# Reshaping a nanobody against a phosphopantetheinyl transferase

Our target is a 4'-phosphopantetheinyl transferase superfamily protein from a Saprospiraceae bacterium. The site we are looking at spans helices, strands and loops, and it mixes charged side chains, many of them positive, with aromatic and aliphatic ones.

Here is the target: MPLLESRYLPEQVSLAIWKIEEDDQYFLRLLDLTKEEEEEVNTLKGRRKTEWLASRWCWNALAKDLDHGPIVKDEFGKPCIKNSNWHMSISHTHEYTAVITAPLLVGIDIQKKVEKITRLAKKFLNDNEQEQVELSATPIDHLHVYWGAKESLYKAWGRKSMDFKQNLFVRPFNLELGTSKGTVEKEGLLEFDIRFEINPAYVLVYAVERHQ

And here is the starting binder, a 126-residue nanobody: EVQLQASGGGLVQAGGSLRLSCAASGRDFSSYDMAWFRQAPGKEREFVTAIDRTGIYTSYTDSVKGRFTISRDNAKNTVYLEMNSLKPEDTAVYYCATLPSDTYYGQVNELHVEYWGQGTQVTVSS

In silico complex, binder last:
């Protein structure tokens, strides 16, 4: 049974999540890689190769339904869709890969919970955001949502140099509702809807640019 | 999986230069994006610079931009940090580290790091 999970969401947002339990040959038999992709994957080894293949399989599932081309990288190294004005984003843990696509700016982050995030909170949260964590009954969960939201905003914006405290903002949220809002303030202002879910295996967060 | 050994630290006069190396003992080096971090006495460990697995995409923290250069040699499984115009505030233990493949080269922090190398001490005297 495939471990692929696909979601087709409002506003043409699509995402897929894969639990990576297969070896390289599983994905190689399923994928119809381009010449450029074959050259790239042949430079990868070990777990990185498996992660790369799994992400391309997840992308292949979404791209076929949406008639999208392959993933390429822009001048900043951000993954993007060849010959398309649609956007995409990729994230990995050790066990999972996640991909997302939308017609507006989008970013995704999937992560495993770690307690060390509490020591690092002051590096990515402003004072108001830190106050919200201090009020939380489950501060590690709250911190991972904040971190995942800021990673998603950063990836959606996709350019160099971002101060997570001064350029990325996440509004207060209720962990049970799975939603928030965020902004990127660097060369103007961009607003995003934020969605998240927490379970024992991962914290998943994604950000989608708000249509004005 | 990947084991990292940083070397090349030492004592150098302000204005001087130093080259750090980070050798990977795993076979997967060419598959990893790499970074340098540093930790000054009494301070938190901070991001210095990163390079993607191909060597094409690099990023630098503002305080070292123009003075430090990251590079890699995938045939030798080694990443380098060339440090020029060194200042006393560059004094720190320098660590190399691996990054996830989806990292965009802006401000990277410790939450991005998958594997840490041992540190090498750099001391810049006036």
């Amino acid at each position: 049974m495939p471990l692929l999970e696909s979601r087709y969401l409002p506003e043409q947002v699509s995402l897929a999540i894969w639990k990576i339990e297969e070896d390289d040959q599983y994905f190689l038999r399923l994928l119809d890689l381009t010449k450029e992709e074959e050259e790239e994957v042949n430079t990868l080894k070990g777990r990185r190769k498996t992660e790369w293949l799994a992400s391309r399989w997840c992308w292949n599932a979404l791209a076929k339904d949406l008639d999208h081309g392959p993933i390429v990288k822009d001048e900043f190294g951000k993954p993007c869709i060849k010959n398309s004005n649609w956007h995409m984003s990729i994230s990995h843990t050790h066990e999972y890969t996640a991909v997302i696509t939308a017609p507006l700016l989008v970013g995704i982050d999937i992560q495993k919970k770690v307690e060390k995030i509490t020591r690092l909170a002051k590096k990515f949260l402003n004072d108001n955001e830190q106050e919200q964590v201090e009020l939380s009954a489950t501060p590690i969960d709250h911190l991972h949502v904040y971190w995942g939201a800021k990673e998603s905003l950063y990836k959606a914006w996709g350019r160099k140099s971002m101060d997570f405290k001064q350029n990325l903002f996440v509004r207060p949220f209720n962990l049970e509702l799975g939603t928030s809002k965020g902004t990127v303030e660097k060369e103007g202002l961009l607003e995003f809807d934020i969605r998240f879910e927490i379970n024992p295996a991962y914290v998943l967060v994604y950000a989608v640019e708000r249509h004005q | 999986e990947v084991q990292l050994q940083a070397s090349g630290g030492g004592l150098v006069q302000a204005g001087g230069s130093l080259r750090l190396s980070c050798a990977a003992s795993g076979r997967d080096f060419s598959s990893y994006d790499m970074a340098w971090f540093r930790q000054a006495p009494g301070k938190e460990r901070e991001f210095v610079t990163a390079i993607d697995r191909t060597g094409i995409y690099t990023s630098y923290t503002d305080s070292v931009k123009g003075r430090f250069t990251i590079s890699r040699d995938n045939a030798k499984n080694t990443v380098y940090l060339e440090m020029n115009s060194l200042k006393p505030e560059d004094t720190a233990v320098y660590y190399c580290a691996t990054l996830p493949s989806d990292t965009y080269y802006g401000q990277v922090n410790e939450l991005h790091v998958e594997y840490w190398g041992q540190g090498t001490q750099v001391t810049v005297s006036s």

Numbering runs sequentially along each chain, without an antibody scheme. Every structure and outcome here is a prediction from a structural model, plausible but unverified by experiment. Each candidate makes substitutions in the best binder so far, which we call the parent sequence.

## 1. D28E

We begin in the binder's CDR1 loop, where Asp28 rests against target Lys45. The predicted effect of D28E on binding is neutral.

Glu28 meets the same lysine, while binder Tyr104 loses touch with target Tyr154. Either length of acid seems to fit, and the parent sequence stays.

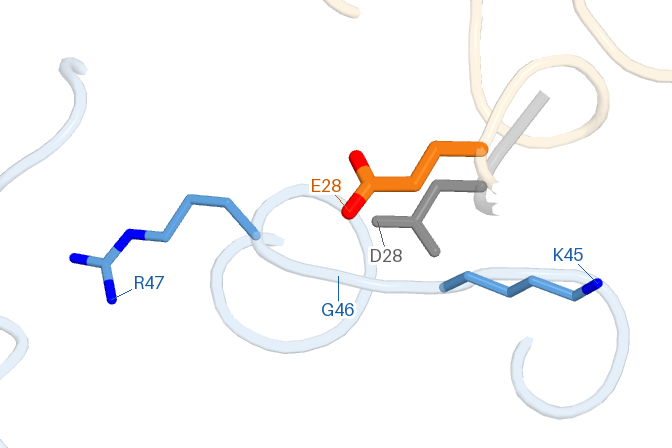
D28E beside target Lys45, Gly46 and Arg47, with the old side chain gray, the new one orange and target residues blue. In every panel, a dashed line is a polar contact in that particular model; the discussion ignores those that don't recur across predictions.

## 2. Y104L

In CDR3, Tyr104 lies against target Gly77, Lys78, Tyr154 and Lys155. With Y104L, the binder is predicted to hold the target about as tightly, so the tyrosine stays.

Leu104 trades those contacts for a hydrogen bond from its backbone to target Lys160. But notice its neighbour: binder Tyr105 now meets target Lys78 and Pro79 and hydrogen-bonds to Ser89, which may compensate.

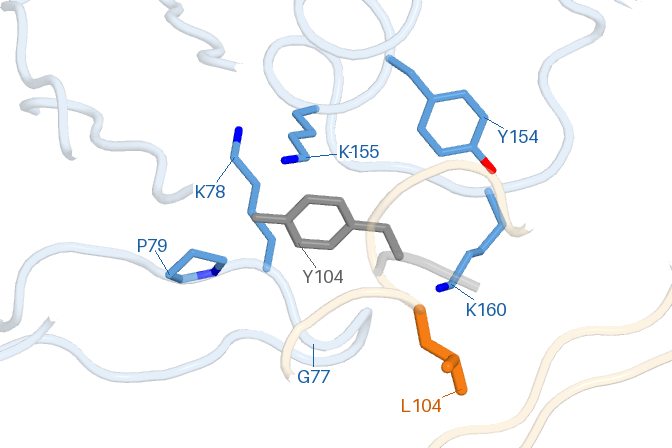
Y104L among target Gly77, Lys78, Tyr154, Lys155 and Lys160.

## 3. Y57R/Q107Y/N109F

Tyr57, in CDR2, touches target Phe76 and Gly77. In CDR3, Gln107 grazes target Met162, Asp163 and Phe164, while Asn109 leans on target Trp147. On evaluation, Y57R/Q107Y/N109F is expected to bind about as strongly as the parent sequence, which remains in place.

Tyr107 settles against target Phe164, and Phe109 against target Lys123, Phe124, Trp147 and Phe164. Arg57 still touches target Gly77 but approaches Lys73, so repulsion between positive charges may offset the added aromatic packing.

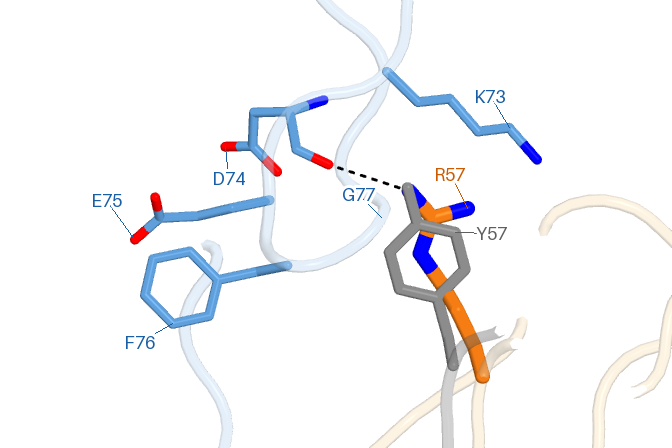
Y57R beside the target stretch from Lys73 to Gly77.

## 4. Y57R/Y104W/H112N

Here we replace Tyr57, beside target Phe76 and Gly77, and Tyr104, beside target Lys78 and Tyr154, together with CDR3's His112, which touches target Trp147 and hydrogen-bonds to Glu151. Set against the parent sequence, the Y57R/Y104W/H112N variant has roughly equivalent predicted binding and is not kept.

Arg57 hydrogen-bonds to the backbone of target Asp74, and Asn112 preserves the bond to target Glu151. Trp104 finds no lasting partner, but binder Tyr105 again seems to fill in, reaching target Lys78, Pro79 and Lys155.

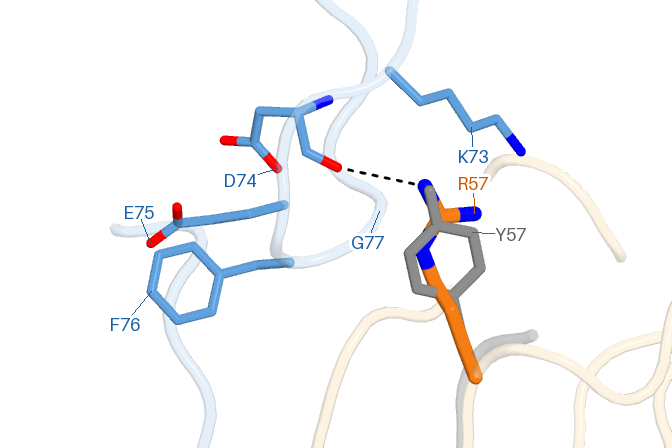
Y57R with target Lys73, Asp74, Glu75, Phe76 and Gly77.

## 5. Y57H

Now Tyr57 changes alone, so the ring against target Phe76 and Gly77 becomes smaller and more polar. The model's verdict is that Y57H seems not to matter for binding, and we leave it behind.

His57 makes no stable contact, suggesting that the tyrosine's packing is dispensable. Elsewhere, binder Leu99 loses its backbone hydrogen bond to target Arg48, while binder Glu110 gains one to target Lys116.

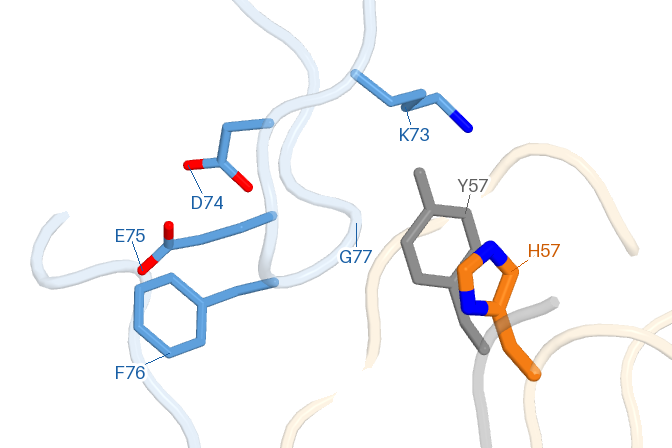
Y57H near target Asp74, Phe76 and Gly77.

## 6. Y105E

In the parent sequence, CDR3's Tyr105 only brushes target Tyr154. According to the structural model, Y105E decreases binding, so it is dropped.

The backbone of Glu105 hydrogen-bonds to target Tyr154. However, target Arg48 loses both its hydrogen bond with binder Leu99 and its salt bridge with binder Glu114. The cost may therefore be indirect, passed along the loop.

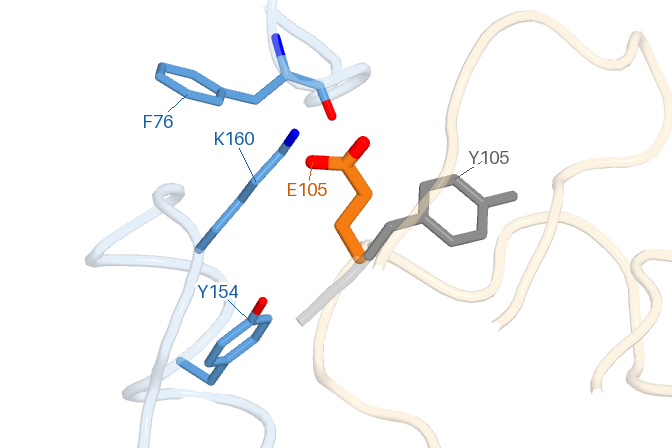
Y105E with target Phe76, Tyr154 and Lys160.

## 7. S101R

Ser101, also in CDR3, sits just within reach of target Arg48 and His92. The computed effect of S101R on binding is negative, and the serine stays.

Arg101 touches the same residues just as lightly, so the contacts don't explain this. A bulky positive side chain may be unwelcome so near the target's arginine.

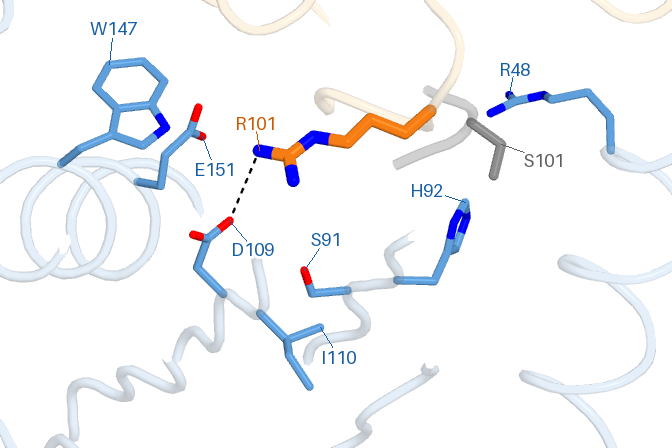
S101R among target Arg48, Ser91, His92, Trp147 and Glu151.

## 8. S31T

Back in CDR1, Ser31 nestles against target Leu44 and Arg48 and hydrogen-bonds to the backbone of Lys45. With S31T, the modelled binder appears to hold the target less tightly, so we keep the parent sequence.

Thr31 touches target Leu44 and Lys45, and its backbone bonds to target Arg48, but the original hydrogen bond is gone. The extra methyl group plausibly turns the hydroxyl away from its partner.

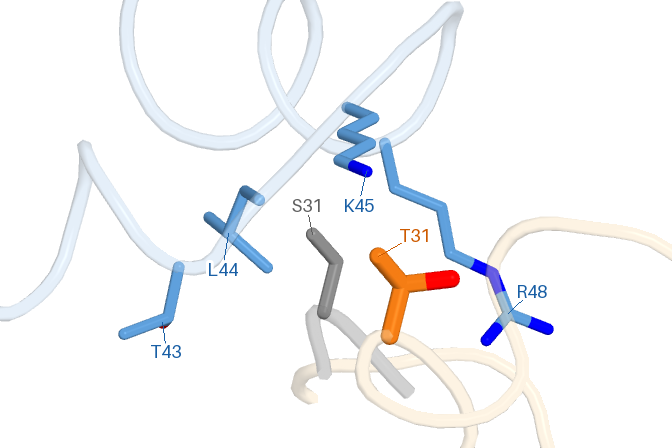
S31T beside target Thr43, Leu44, Lys45 and Arg48.

## 9. R53Y/Y105W/E110D

Arg53, in CDR2, forms a salt bridge with target Glu40, hydrogen-bonds to Thr43 and touches Leu44. In CDR3, Tyr105 skims target Tyr154, and Glu110 rests on target Leu120. When we evaluate R53Y/Y105W/E110D, it is predicted to bind more weakly than the parent sequence and is set aside.

Tyr53 replaces the salt bridge with a hydrogen bond, Trp105 has no settled contact, and Asp110 pairs with target Lys123. Target Arg48 also switches its salt bridge from binder Glu114 to binder Asp33. We cannot assign the loss to any single substitution.

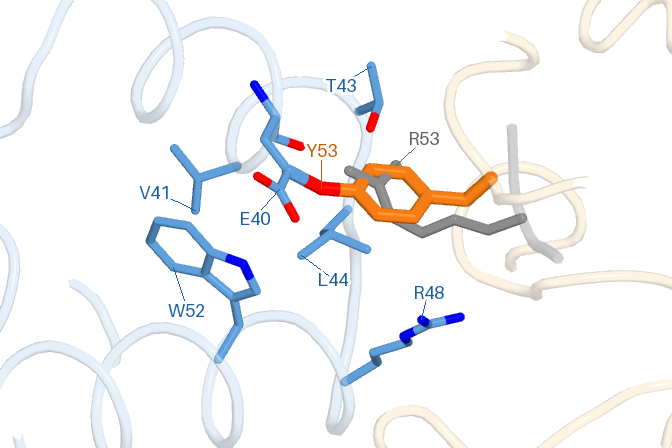
R53Y with target Glu40, Thr43, Leu44 and Arg48.

## 10. P100K

Pro100, early in CDR3, makes only glancing contact with target Arg48. We compare the P100K variant with the parent sequence, and its predicted binding is better. It becomes the new parent sequence.

Lys100 is no more engaged than the proline, but binder Gln107 gains a hydrogen bond to the backbone of target Phe164. Proline restricts the backbone, so removing it may let the loop settle differently.

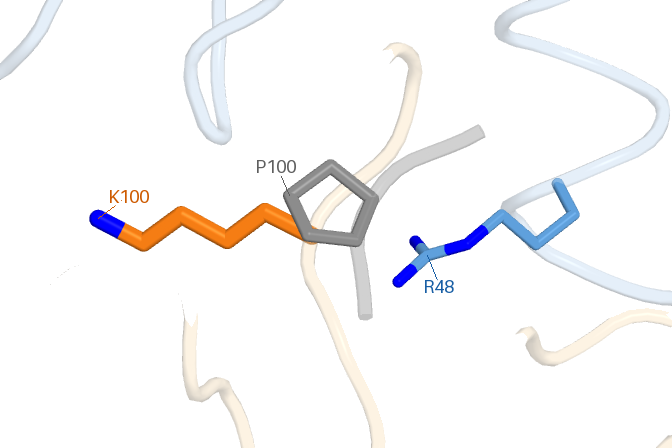
P100K beside target Arg48.

## 11. Y57R/Q107Y/N109F

These substitutions return, now alongside Lys100. In this parent sequence, Tyr57 touches target Phe76 and Gly77 and bonds to the backbone of Asp74. Binder Gln107 bonds to the backbone of target Phe164, and binder Asn109 meets target Trp147. The model's verdict is that Y57R/Q107Y/N109F seems to help binding, and we carry all three forward.

Arg57 keeps the bond to target Asp74, this time without approaching Lys73. Tyr107 lies against target Phe164, and Phe109 against target Lys123, Phe124 and Trp147. The rings probably suit this aromatic patch, although no substitution is isolated. Compare candidate 3, and you see that the value of a set of substitutions can depend on a single residue elsewhere.

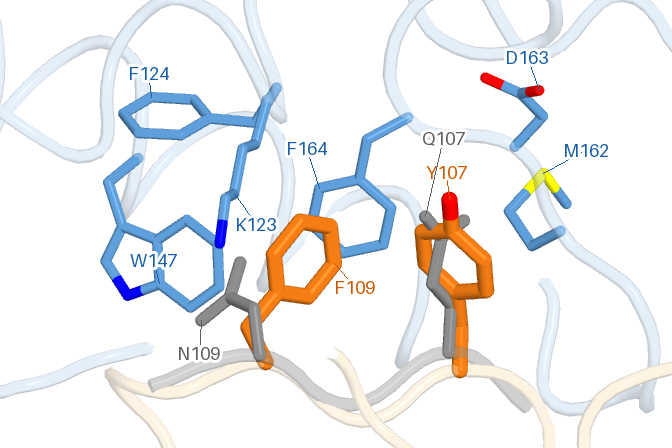
Q107Y/N109F among target Lys123, Phe124, Trp147, Met162 and Phe164.

## 12. D102E/Y104T/F109W

All three positions lie in CDR3. Asp102 touches target Ile90 and hydrogen-bonds to His92; Tyr104 contacts target Lys78, Pro79, Tyr154 and Lys155; and Phe109 covers target Lys123, Phe124 and Trp147. According to the structural model, D102E/Y104T/F109W sharply decreases binding, and it is discarded.

Glu102 touches target His92 without the hydrogen bond. Thr104 bonds to target Glu151 but keeps only Tyr154 of its former target partners. Trp109 loses steady contact altogether, perhaps because it is too large. Any of these losses could contribute.

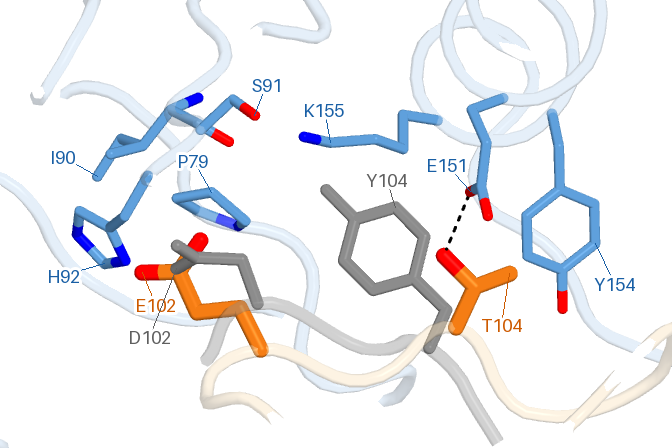
D102E/Y104T with target Pro79, Ile90, His92, Glu151 and Tyr154.

## 13. S30W/R57Y/Y104K

Ser30, in CDR1, lightly meets target Thr43 and Lys45. Binder Arg57 bonds to the backbone of target Asp74, and binder Tyr104 sits among target Lys78, Pro79, Tyr154 and Lys155. The predicted effect of S30W/R57Y/Y104K on binding is negative, so the parent sequence stands.

Trp30 rests on target Lys45, but Tyr57 only grazes target Glu75, and Lys104 scarcely reaches target Tyr154 and Lys155. Exchanging a ring for a positive charge near the target's lysines is a plausible cause, though the other substitutions may share the blame.

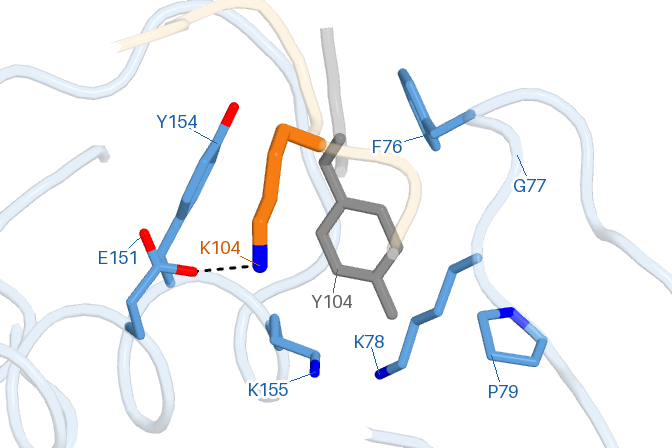
Y104K among target Lys78, Pro79, Tyr154 and Lys155.

## 14. Y105L

Binder Tyr105 still has only faint contact with target Tyr154. With Y105L, the binder is predicted to grip the target more tightly, and this becomes the parent sequence.

Leu105 itself has no persistent target contact. Instead, binder Tyr107 gains target Met162, binder Leu111 gains target Lys116, and binder Glu114 no longer sits close to the similarly charged target Glu51. As with glutamate at this position, the effect seems to work through the shape of the loop.

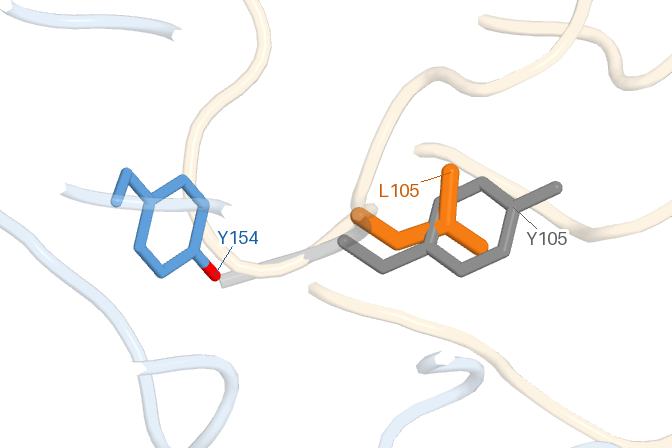
Y105L beside target Tyr154.

## 15. S101A

By now, binder Ser101 presses against target Arg48 and hydrogen-bonds to Glu51. On evaluation, S101A is expected to bind about as strongly as the parent sequence, which we retain.

Ala101 keeps the contact with target Arg48 but cannot make the hydrogen bond. Taken with the earlier arginine, this suggests that small size matters more here than the hydroxyl.

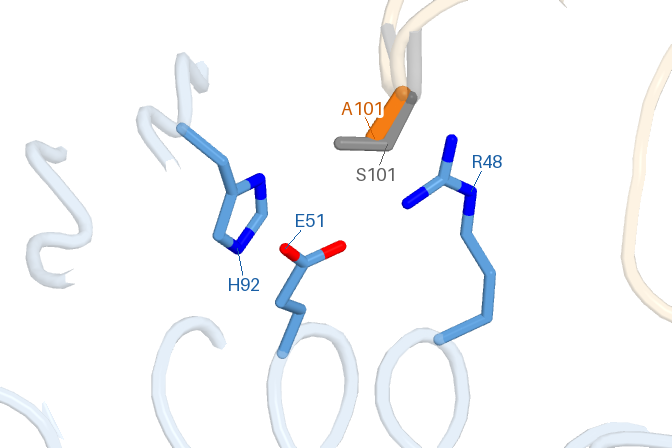
S101A with target Arg48, Glu51 and His92.

## 16. Y32F/L99K/E110K

Tyr32, in CDR1, lies against target Arg48, which also hydrogen-bonds to the backbone of CDR3's Leu99. Binder Glu110 forms salt bridges with target Arg119 and Lys123 and touches Leu120. Set against the parent sequence, the Y32F/L99K/E110K variant has far worse predicted binding and is rejected.

Phe32 keeps its contact, but Lys99 disengages, and Lys110 brings positive charge close to target Lys123. The whole binder shifts, and its framework Arg45 loses a backbone hydrogen bond to that lysine. The charge reversal is a likely contributor, though we never see it alone.

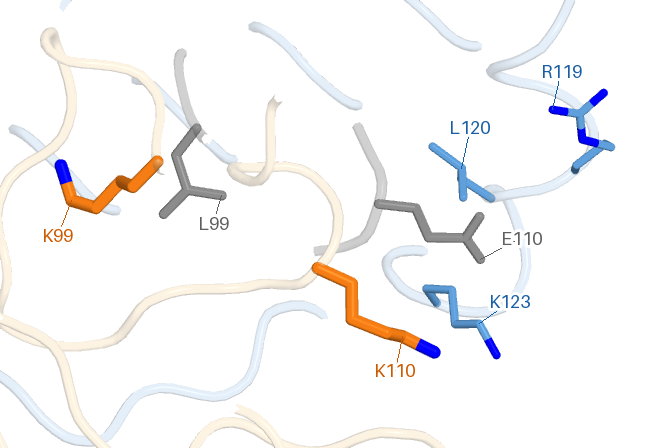
L99K/E110K shown with target Arg119, Leu120 and Lys123.

## The resulting design and its lessons

Our best design is candidate 14, carrying Y57R/P100K/Y105L/Q107Y/N109F. Its predicted binding is far better than that of the starting nanobody, and its interface is modelled with confidence.

Here is its sequence: EVQLQASGGGLVQAGGSLRLSCAASGRDFSSYDMAWFRQAPGKEREFVTAIDRTGIRTSYTDSVKGRFTISRDNAKNTVYLEMNSLKPEDTAVYYCATLKSDTYLGYVFELHVEYWGQGTQVTVSS

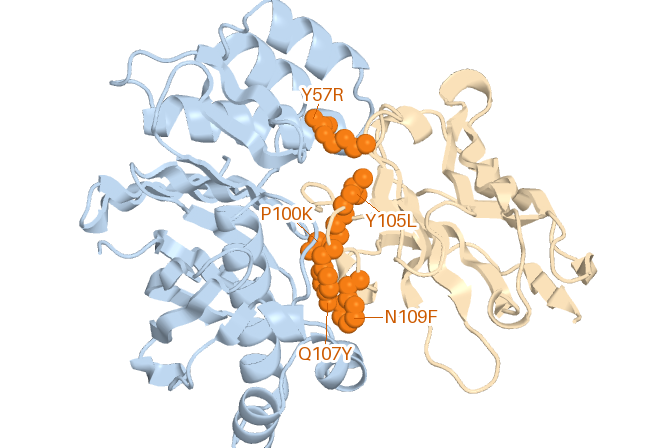
The whole final complex, with the target pale blue, the binder pale orange and the side chains that differ from the start as orange spheres.

So what does this target want? The predictions favor a CDR3 that covers the patch around target Leu120, Phe124, Trp147 and Phe164 with aromatic and aliphatic side chains, here binder Tyr107, Phe109 and Leu111. Binder Tyr104 adds packing around target Lys78 and Tyr154, and its replacement is tolerated only in candidates where binder Tyr105 fills in.

Around that patch, they favor matched polar partners: binder Glu110 facing target Arg119 and Lys123, binder Asp102 bonding to target His92, and binder His112 to target Glu151. Target Arg48 is held by the binder's Ser31, Tyr32, Glu114 and Leu99 backbone. In the binder, serine is preferred to threonine at 31, a small residue suits 101, and 57 appears tolerant. Lysine at 100 and leucine at 105 help with little or no direct contact, probably by shaping the loop.

The predictions argue against arginine at binder position 101 and glutamate at 105. Less certainly, because these substitutions come in groups, they also disfavor tryptophan at 109, lysine at 99, 104 or 110, and replacing the binder's Arg53 or Asp102.